The starting design is an antibody Fv that sits along a lysine- and arginine-rich helix near the N-terminus of its target, a conjugal transfer TraD family protein from Brucella.

Target: MSVKRKKDLRKKYLLGEIVVRAGLSTADRAFLLGGLLELARLLPDTAEFQRLRNRGEMAFRAKASDPHWQEEPDAAQ

Starting design: VH: QVQLQQWGAGLLKPSETLSLTCAVYGGSLSGYYLSWIRQPPGKGLEWIGEIDRSGSPNYNPSLKSRVTMSVDTSKNQFSLKVSSVTAADTAVYFCARADELRGELDVWGKGTTVTVSS VL: QSVLTQPPSASGTPGQRVSISCSGSSSNIGDSVVWWYQQLPGTAPKLLIFENFLRPSGVPDRFSGSKSGTSASLAISGLRSEDEADYYCAAEGDDDVGYVFGTGTKVTVL

Structure prediction before any mutation:
């Protein structure tokens, strides 16, 4: 597998993990895409962008100490 | 705990072939690439390449013409060969495993010093 | 050749905050997650930060990472003498580059 293809698959995998963490893994796909299109309109220098980013960062911190990502047995498969 | 142990020839003459081996203990190769990284004395890290358990490699294009990686899955061993060495290939050589999906180099070998005489 | 550019050195006194920049391009940092590795003197590198800002178990929260556009940054708050080490950013480039390390930054605690 080429480096470019591997990198593209990794991006999809990591974005998919975010969808799962948000509890949206079984969400209607059209609804999910519509929400993401609205999100994509936010510019980084806006208060709403920063609010959402901060909420996401807080959510990562609530789970960031979870050691199973580095020592999880399934990671060895 | 997963450990990487590495060995190989430490002193080479110009034009010889560098040959190093890295063995994986305490874990499976499934779901990981094995990567090789080198560090010349007093300098930074340079990625040499990676290989998965099927033997499919990706090489740093700047070294690709001289580098061969292989795997022996029956022994959980990975090999690095660098042909036509010069003094510029003098470095500490590390093996490290990379999560296939996430990409981080989460376990590193202790390094093997390779010196190419001038 | 594509490289990630870091300052060669950074320093601070104990308790200070030190930041290390990592400058790349749209084809590497702009299109990849960023990793950071710590290399203590005489040892192999160790994973410090993954996915731009996440910390593995055992890495204290005074280490923080960020990424914006084609650049990344590592911050060390509450600087300690044991933080004296070399620090490398990393990212994936295109097929004509592969995995790319930064040039490295030596952090000195004064």
């Amino acid at each position: 597998m080429s480096v470019k293809r591997k990198k593209d698959l990794r991006k999809k995998y990591l974005l998919g993990e975010i969808v799962v963490r948000a509890g949206l893994s079984t969400a209607d796909r059209a609804f999910l895409l519509g929400g993401l299109l609205e999100l994509a309109r936010l510019l980084p220098d806006t208060a709403e962008f920063q609010r959402l980013r901060n909420r996401g960062e807080m959510a990562f911190r609530a789970k960031a100490s979870d050691p199973h990502w580095q020592e999880e047995p399934d990671a060895a498969q | 705990q997963v450990q990487l142990q590495q060995w190989g020839a430490g002193l080479l003459k110009p034009s010889e072939t560098l040959s190093l081996t890295c063995a994986v203990y305490g874990g499976s190769l499934s779901g990981y690439y094995l990567s090789w990284i080198r560090q010349p004395p007093g300098k930074g890290l340079e990625w040499i390449g990676e290989i998965d358990r099927s033997g499919s490699p990706n090489y740093n294009p700047s070294l690709k013409s001289r580098v061969t990686m292989s795997v022996d899955t029956s022994k959980n061993q990975f090999s690095l060969k660098v042909s036509s060495v010069t003094a510029a290939d003098t470095a500490v050589y590390f093996c490290a495993r990379a999560d296939e999906l996430r990409g981080e180099l989460d376990v590193w070998g202790k390094g093997t010093t390779v010196t190419v005489s001038s | 050749q594509s490289v990630l550019t870091q300052p060669p050195s950074a320093s601070g006194t104990p308790g200070q905050r030190v930041s290390i920049s990592c400058s790349g391009s749209s084809s590497n940092i702009g299109d990849s997650v960023v990793w950071w590795y710590q290399q203590l003197p005489g040892t192999a590198p160790k994973l410090l930060i993954f996915e731009n800002f996440l910390r593995p178990s055992g890495v204290p929260d005074r280490f923080s990472g960020s990424k914006s556009g084609t650049s990344a940054s590592l911050a060390i708050s509450g600087l300690r003498s044991e933080d004296e080490a070399d620090y490398y950013c990393a990212a994936e480039g295109d097929d004509d580059v592969g995995y790319v390390f930064g040039t490295g930054t030596k952090v000195t605690v004064l």

All structures and outcomes here come from computer prediction, and none is measured. Numbering runs sequentially along each chain and follows no antibody scheme. Binder residues are marked heavy or light, and all others are the target's.

Acidic side chains meet the basic helix: heavy Glu50 pairs with Lys6, light Asp31 with Lys7 and Lys11, and light Glu92 with Lys6 and Arg10. In CDR-H3, heavy Leu101 rests against Tyr13 and heavy Arg102 forms a salt bridge with Glu17. Light Phe53 and light Leu54 lie against Phe60 on another helix.

## Heavy D99W and L101E

Would heavy D99W with heavy L101E make binding worse or better? Far worse, the prediction says, and the starting design stays in front.

Heavy Asp99 originally grazes Arg10, while heavy Leu101 touches Tyr13 and hydrogen-bonds to Arg10 through its backbone. The variant cannot be placed reliably on the target, so there are no new contacts to read, and neither change can be blamed alone.

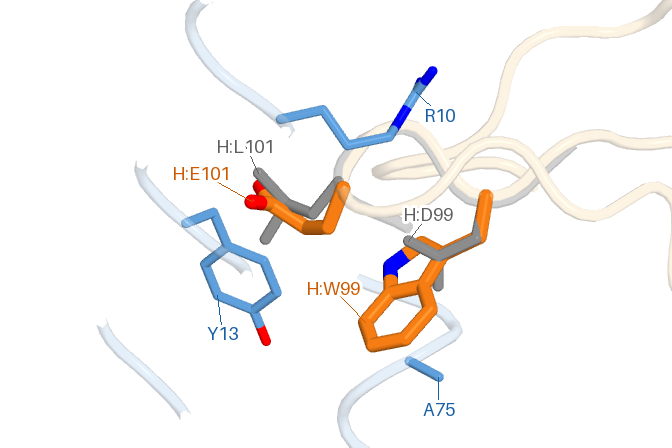
Heavy D99W and L101E are laid onto the earlier pose near target Arg10 and Tyr13, with old side chains gray, new ones orange and target residues blue. Throughout, dashed lines are the polar contacts of just the one model drawn; some don't hold up in repeat predictions, and the text doesn't count them.

## Heavy L101P and light L54A

Does heavy L101P with light L54A rate as positive, negative or null for affinity? Positive, by prediction, and this variant becomes the current lead.

Heavy Pro101 keeps the leucine's contacts with Arg10 and Tyr13, while light Ala54 only brushes Phe60 and Ser65. The binder shifts, bringing heavy Arg102 against Tyr13 and light Phe53 against Glu57. A stiffer CDR-H3 or a less bulky CDR-L2 might allow a better seat, but their effects cannot be separated.

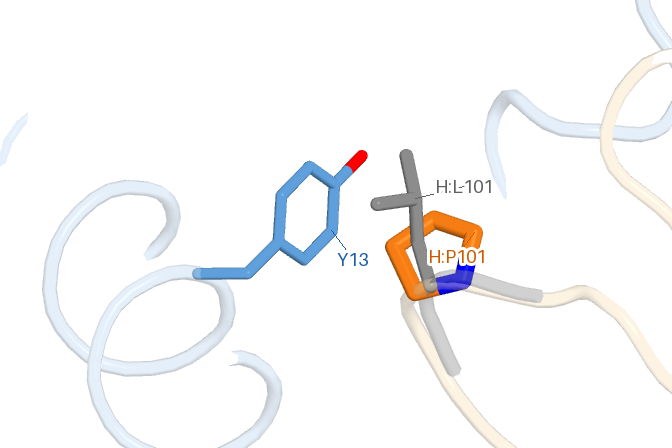
Heavy L101P is shown beside target Tyr13.

## Heavy R102N and light R55L

Is it true that a variant with heavy R102N and light R55L binds more poorly than the current lead? Yes, it is predicted to bind far more poorly.

Heavy Arg102 pairs with Glu17 and lies against Tyr13, Leu14 and Pro67; asparagine retains only the backbone bond to Arg10. Light Arg55 holds Arg61, Ala64 and Ser65, whereas leucine makes no lasting contact. The pose moves, and either loss could be responsible.

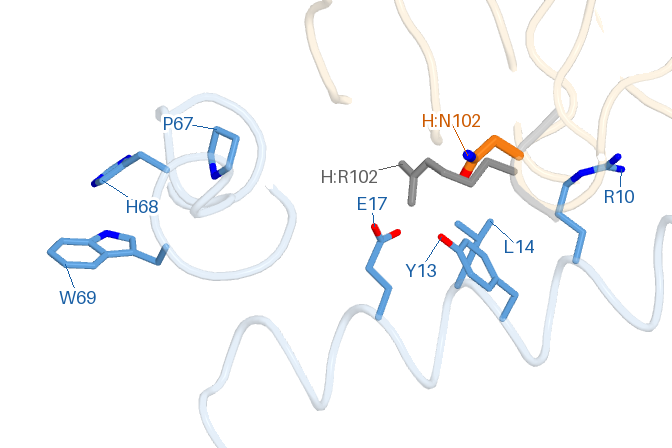
Heavy R102N is shown among target Arg10, Tyr13, Leu14, Glu17 and Pro67.

## Light E92Y

Would light E92Y weaken or strengthen binding? It is expected to weaken it.

Light Glu92, in CDR-L3, touches Lys7 and forms a salt bridge with Arg10. Tyrosine still leans on Arg10 but cannot balance its charge. Light Asp94 gains a salt bridge to Lys7, apparently without making up the difference.

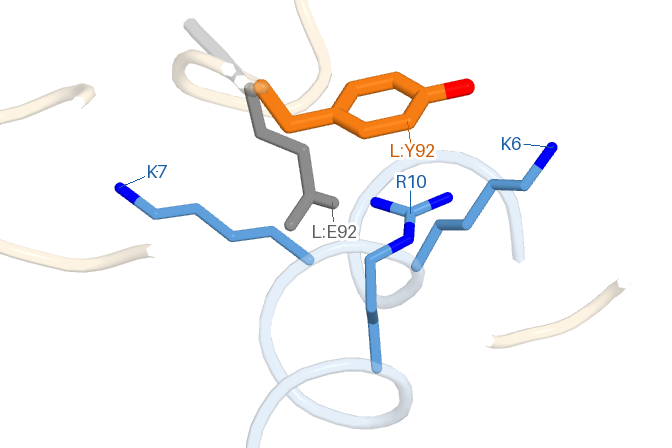
Light E92Y is shown with target Lys6, Lys7 and Arg10.

## Heavy P101M

Is heavy P101M positive, negative or null for affinity? Most likely null, as modelled, so proline stays.

Both residues lie against Tyr13 and bond to Arg10 through the backbone. This suggests that the proline ring is not essential here and that another nonpolar side chain can serve.

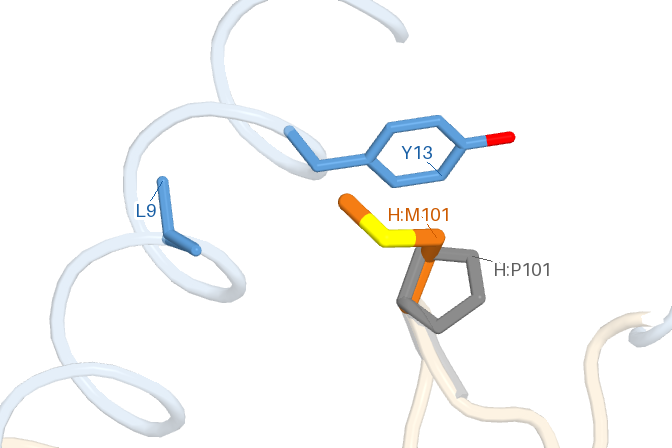
Heavy P101M is shown beside target Leu9 and Tyr13.

## Light D95R

Does the light D95R variant bind more poorly than the current lead? No, predicted binding is comparable, and the change is not kept.

Aspartate and arginine both merely skim Val3 and Lys4 from CDR-L3. Even beside a basic helix, reversing a charge seems to matter little when the side chain is so loosely engaged.

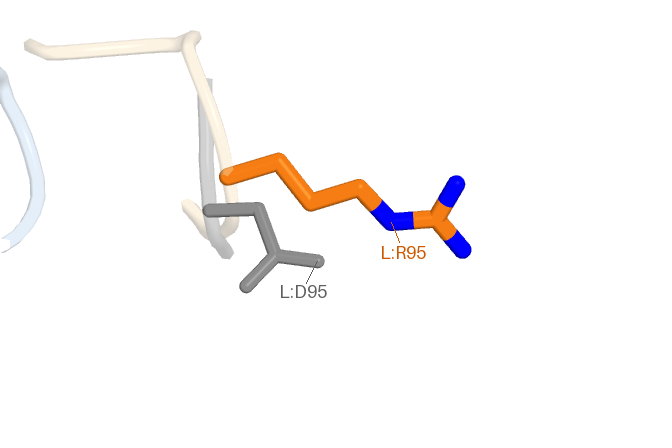
Light D95R is shown with no target residue near enough to draw.

## Light E51W

Would light E51W make this a worse binder or a better one? Worse, according to the prediction.

Light Glu51, in CDR-L2, sits near the like charge of Glu17. Tryptophan removes that pairing and reaches Leu14, Leu15 and Ile18. However, the binder shifts, light Phe53 leaves Glu57, and light Arg55 loses its bond to Arg61. Accommodating the large ring may cost more than its hydrophobic contacts return.

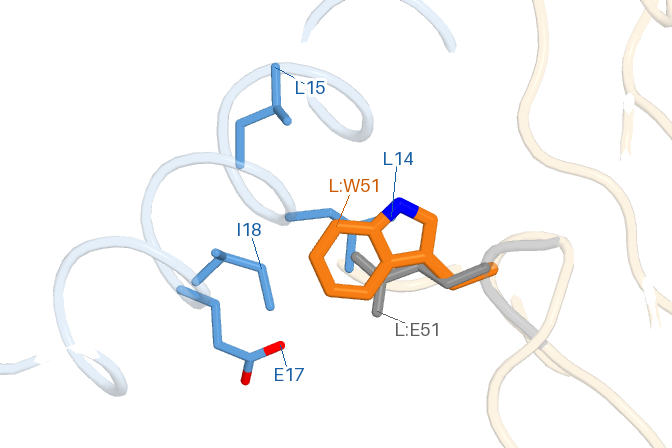
Light E51W is shown near target Leu14, Leu15, Glu17 and Ile18, with the old binder laid onto the new pose.

## Heavy R102Y

How does heavy R102Y rate for affinity: positive, negative or null? Strongly negative, as computed.

Tyrosine preserves the contacts with Arg10, Tyr13 and Leu14 and touches His68, but gives up Pro67. The salt bridge to Glu17 becomes a hydrogen bond, which appears to be a poor substitute for opposite charges.

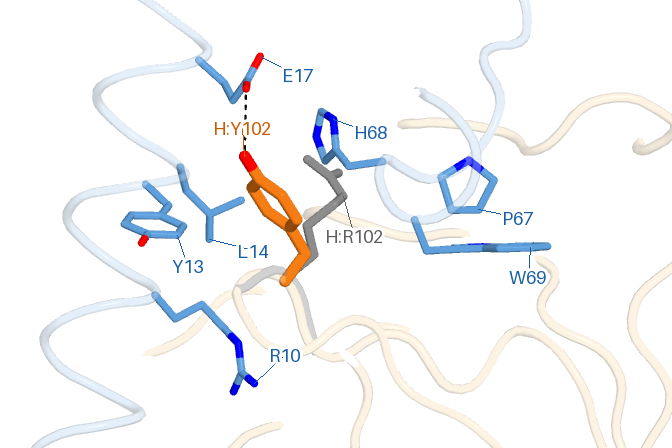
Heavy R102Y is shown among target Tyr13, Leu14, Glu17, Pro67 and His68.

## Heavy N58D

Is it true that heavy N58D leaves binding poorer than in the current lead? No, the variant is predicted to bind more strongly, and it takes the lead.

Heavy Asn58, in CDR-H2, touches Val3 and hydrogen-bonds to the backbone of Met1. Aspartate stays against Val3 and trades that bond for a salt bridge with Lys6. Adding a complementary charge without adding bulk plausibly explains the gain, perhaps helped by new backbone bonds from CDR-L3 to Lys7.

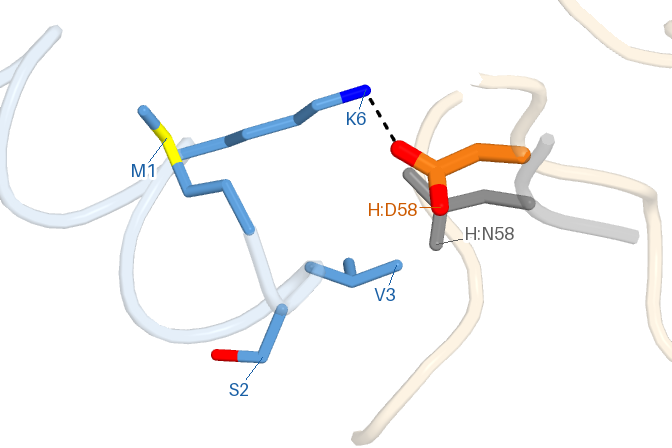
Heavy N58D is shown with target Met1, Ser2, Val3 and Lys6.

## Heavy R102Y alongside heavy Asp58

With heavy Asp58 in place, would heavy R102Y make binding worse or better? Far worse, by prediction.

Tyrosine lies against Tyr13, Leu14 and His68, but lacks the arginine's salt bridge to Glu17 and hydrogen bonds to Arg10 and Pro67. Arginine ties the target's helix to its distant loop, a job the aromatic ring seems to do less well.

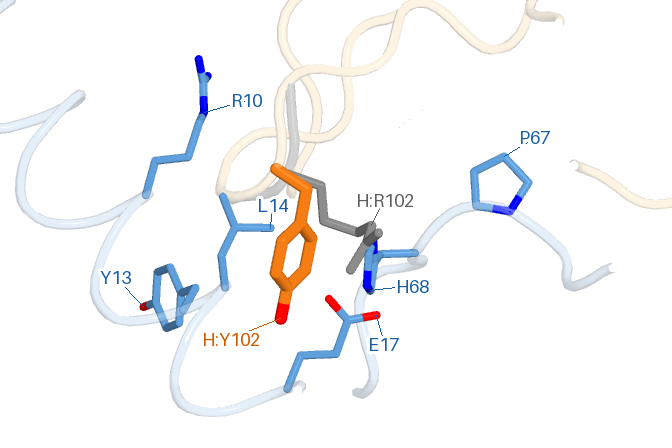
Heavy R102Y is shown with target Arg10, Tyr13, Leu14, Glu17, Pro67 and His68.

## Light D31Y

Should light D31Y count as positive, negative or null for affinity? Null is the computed answer, and aspartate stays.

Light Asp31, in CDR-L1, forms a salt bridge with Lys11. Tyrosine instead lies along Lys7 and Lys11 and bonds to the latter through its backbone. Lysine has a long hydrocarbon stem, so packing against it may roughly repay the lost charge pair.

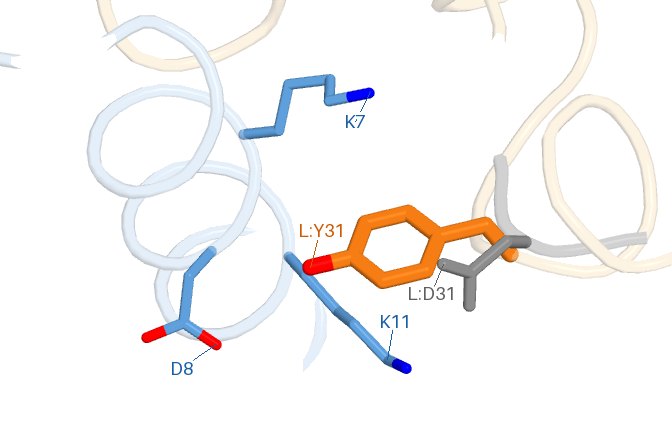
Light D31Y is shown beside target Lys7, Asp8 and Lys11.

## Light D95L

Is the light D95L variant a weaker binder than the current lead? No, the two are modelled as comparable, and the lead is unchanged.

Light Asp95 now bonds to Lys7 through its backbone, and leucine does the same. A side chain with little to do would explain why both leucine and arginine are tolerated here.

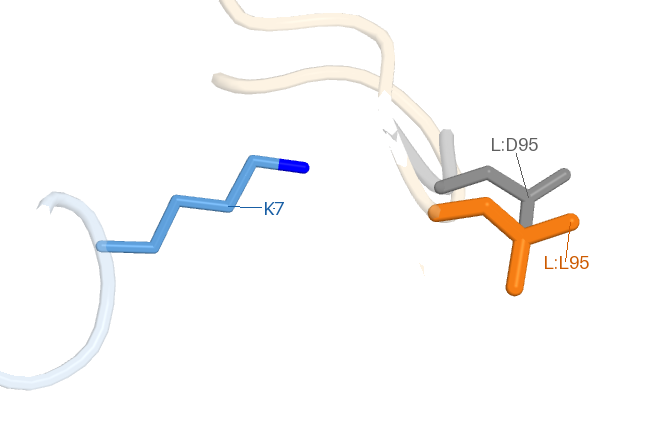
Light D95L is shown next to target Lys7.

## Heavy D99A

Would heavy D99A hurt binding or help it? It is predicted to hurt a great deal.

Heavy Asp99 rests against His68 in the current lead, and the alanine variant has no dependable pose. That contact alone hardly explains so large a drop. The aspartate may also help to shape CDR-H3.

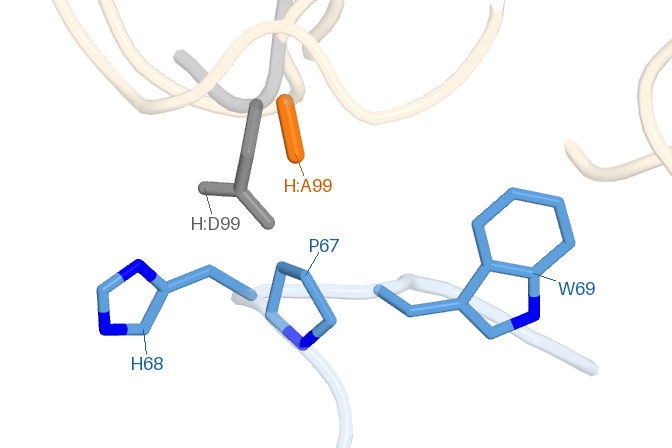
Heavy D99A is shown with target Pro67, His68 and Trp69.

## Heavy S28T

Is the effect of heavy S28T on affinity positive, negative or null? Most likely null, by prediction, so serine remains.

Neither residue makes a lasting contact with the target from this CDR-H1 position, so the extra methyl group presumably has little to act on.

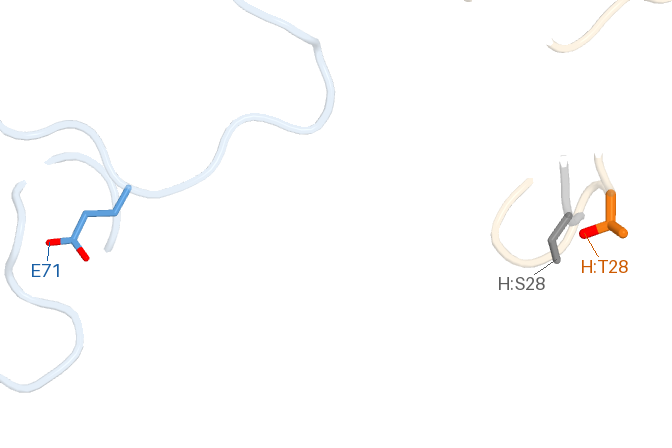
Heavy S28T is shown with target Glu71.

## Heavy D99L

Is it true that the heavy D99L variant binds less well than the current lead? Yes, its expected binding is far weaker.

Leucine is close in size to the aspartate that meets His68, yet no reliable pose emerges. Taken with the alanine result, this suggests that the position needs aspartate's charge or hydrogen bonding more than its bulk.

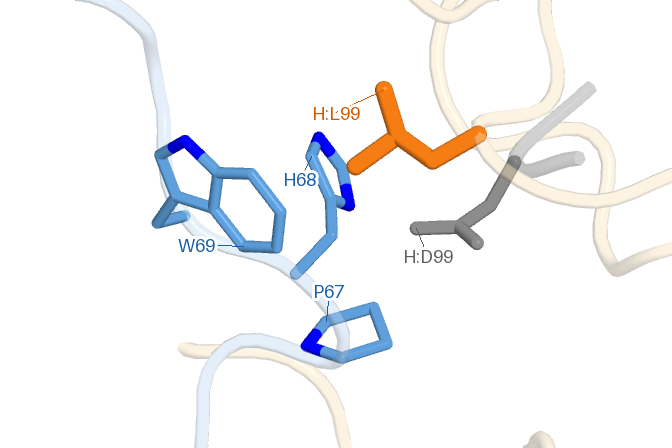
Heavy D99L is laid onto the earlier pose near target Pro67, His68 and Trp69.

## Heavy R102M

Would binding be worse or better with heavy R102M? Far worse, as modelled.

Methionine is long and flexible like arginine, but uncharged. It loses the contacts with Arg10, Tyr13, Leu14, Glu17 and Pro67 and ends up against Val3 and Lys6. Length alone seems insufficient to hold this residue in its site.

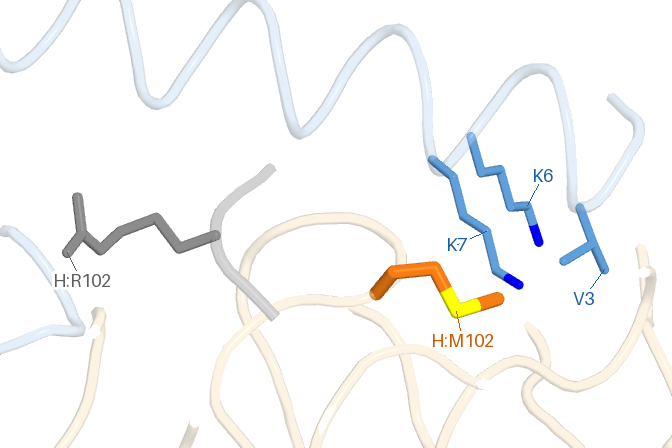
Heavy R102M is shown near target Val3, Lys6 and Lys7, with the old binder laid onto the new pose.

## Light G98M

Does light G98M rate as positive, negative or null for affinity? Positive, the prediction says, and the change joins the current lead.

Light Gly98, in CDR-L3, scarcely reaches Val3 and Lys7. Methionine settles against both and against Lys6, probably filling space that glycine leaves empty. This appears to outweigh the loss of backbone bonds from heavy Glu100 and heavy Pro101 to Arg10.

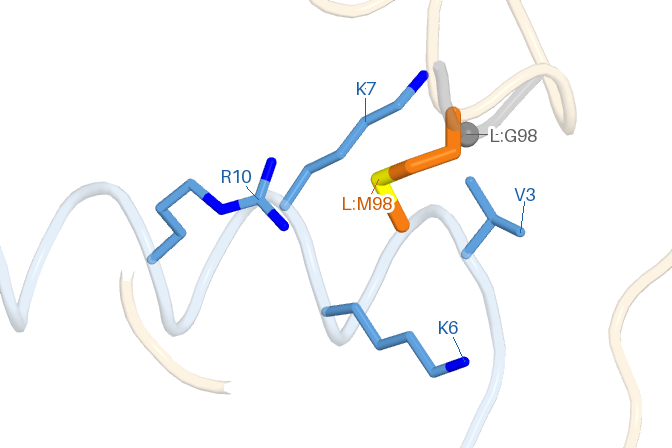
Light G98M is shown among target Val3, Lys6, Lys7 and Arg10.

## Heavy R102Y alongside light Met98

With light Met98 present, does heavy R102Y give poorer binding than the current lead? Yes, predicted binding is poorer, and arginine stays.

Tyrosine keeps the contacts with Arg10, Tyr13 and Leu14 and adds His68, but lets go of Glu17 and Pro67. The added packing in CDR-L3 does not seem to make those links dispensable.

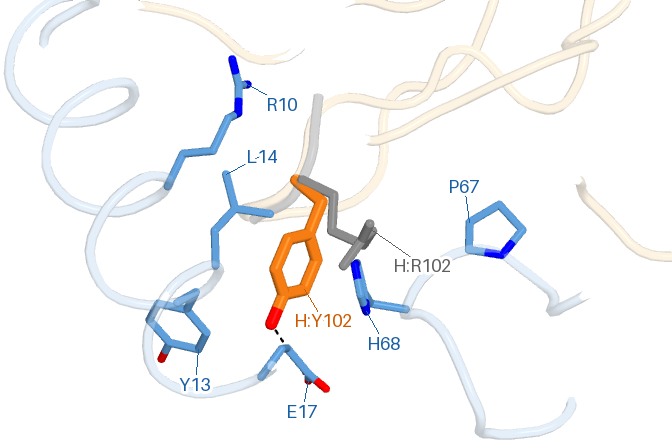
Heavy R102Y is shown beside target Arg10, Tyr13, Leu14, Glu17, Pro67 and His68.

## What the target wants

The best design overall carries heavy N58D, heavy L101P, light L54A and light G98M. It ranks far above the start, and its interface is predicted with confidence.

Final design: VH: QVQLQQWGAGLLKPSETLSLTCAVYGGSLSGYYLSWIRQPPGKGLEWIGEIDRSGSPDYNPSLKSRVTMSVDTSKNQFSLKVSSVTAADTAVYFCARADEPRGELDVWGKGTTVTVSS VL: QSVLTQPPSASGTPGQRVSISCSGSSSNIGDSVVWWYQQLPGTAPKLLIFENFARPSGVPDRFSGSKSGTSASLAISGLRSEDEADYYCAAEGDDDVMYVFGTGTKVTVL

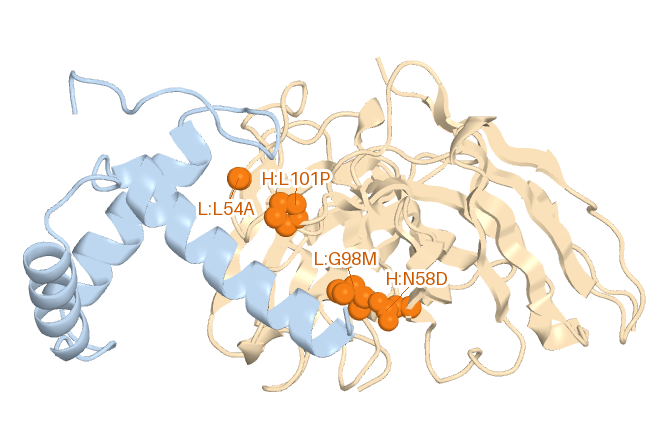
The whole final complex is shown with the target pale blue, the binder pale orange and the side chains that differ from the start as orange spheres.

The predictions most strongly favor keeping heavy Arg102, which joins Glu17 to the Pro67 backbone while lying across Tyr13 and Leu14, and heavy Asp99, which hydrogen-bonds to His68 in the final complex. Along the basic helix they favor well-placed acids, with heavy Asp58 joining heavy Glu50 at Lys6 and light Glu92 facing Arg10.

Nonpolar side chains suit light 98, where methionine meets Val3, Lys6 and Lys7, and heavy 101, where proline or methionine covers Tyr13. Light Phe53 and light Arg55 hold the stretch from Glu57 to Ser65, though neither is tested alone. Light 31, light 95 and heavy 28 tolerate the changes tried.

The predictions disfavor uncharged replacements at heavy 99, heavy 102 and light 92, as well as a bulky tryptophan at light 51. They favor added packing where it leaves the central salt bridges and the seating of CDR-L2 intact.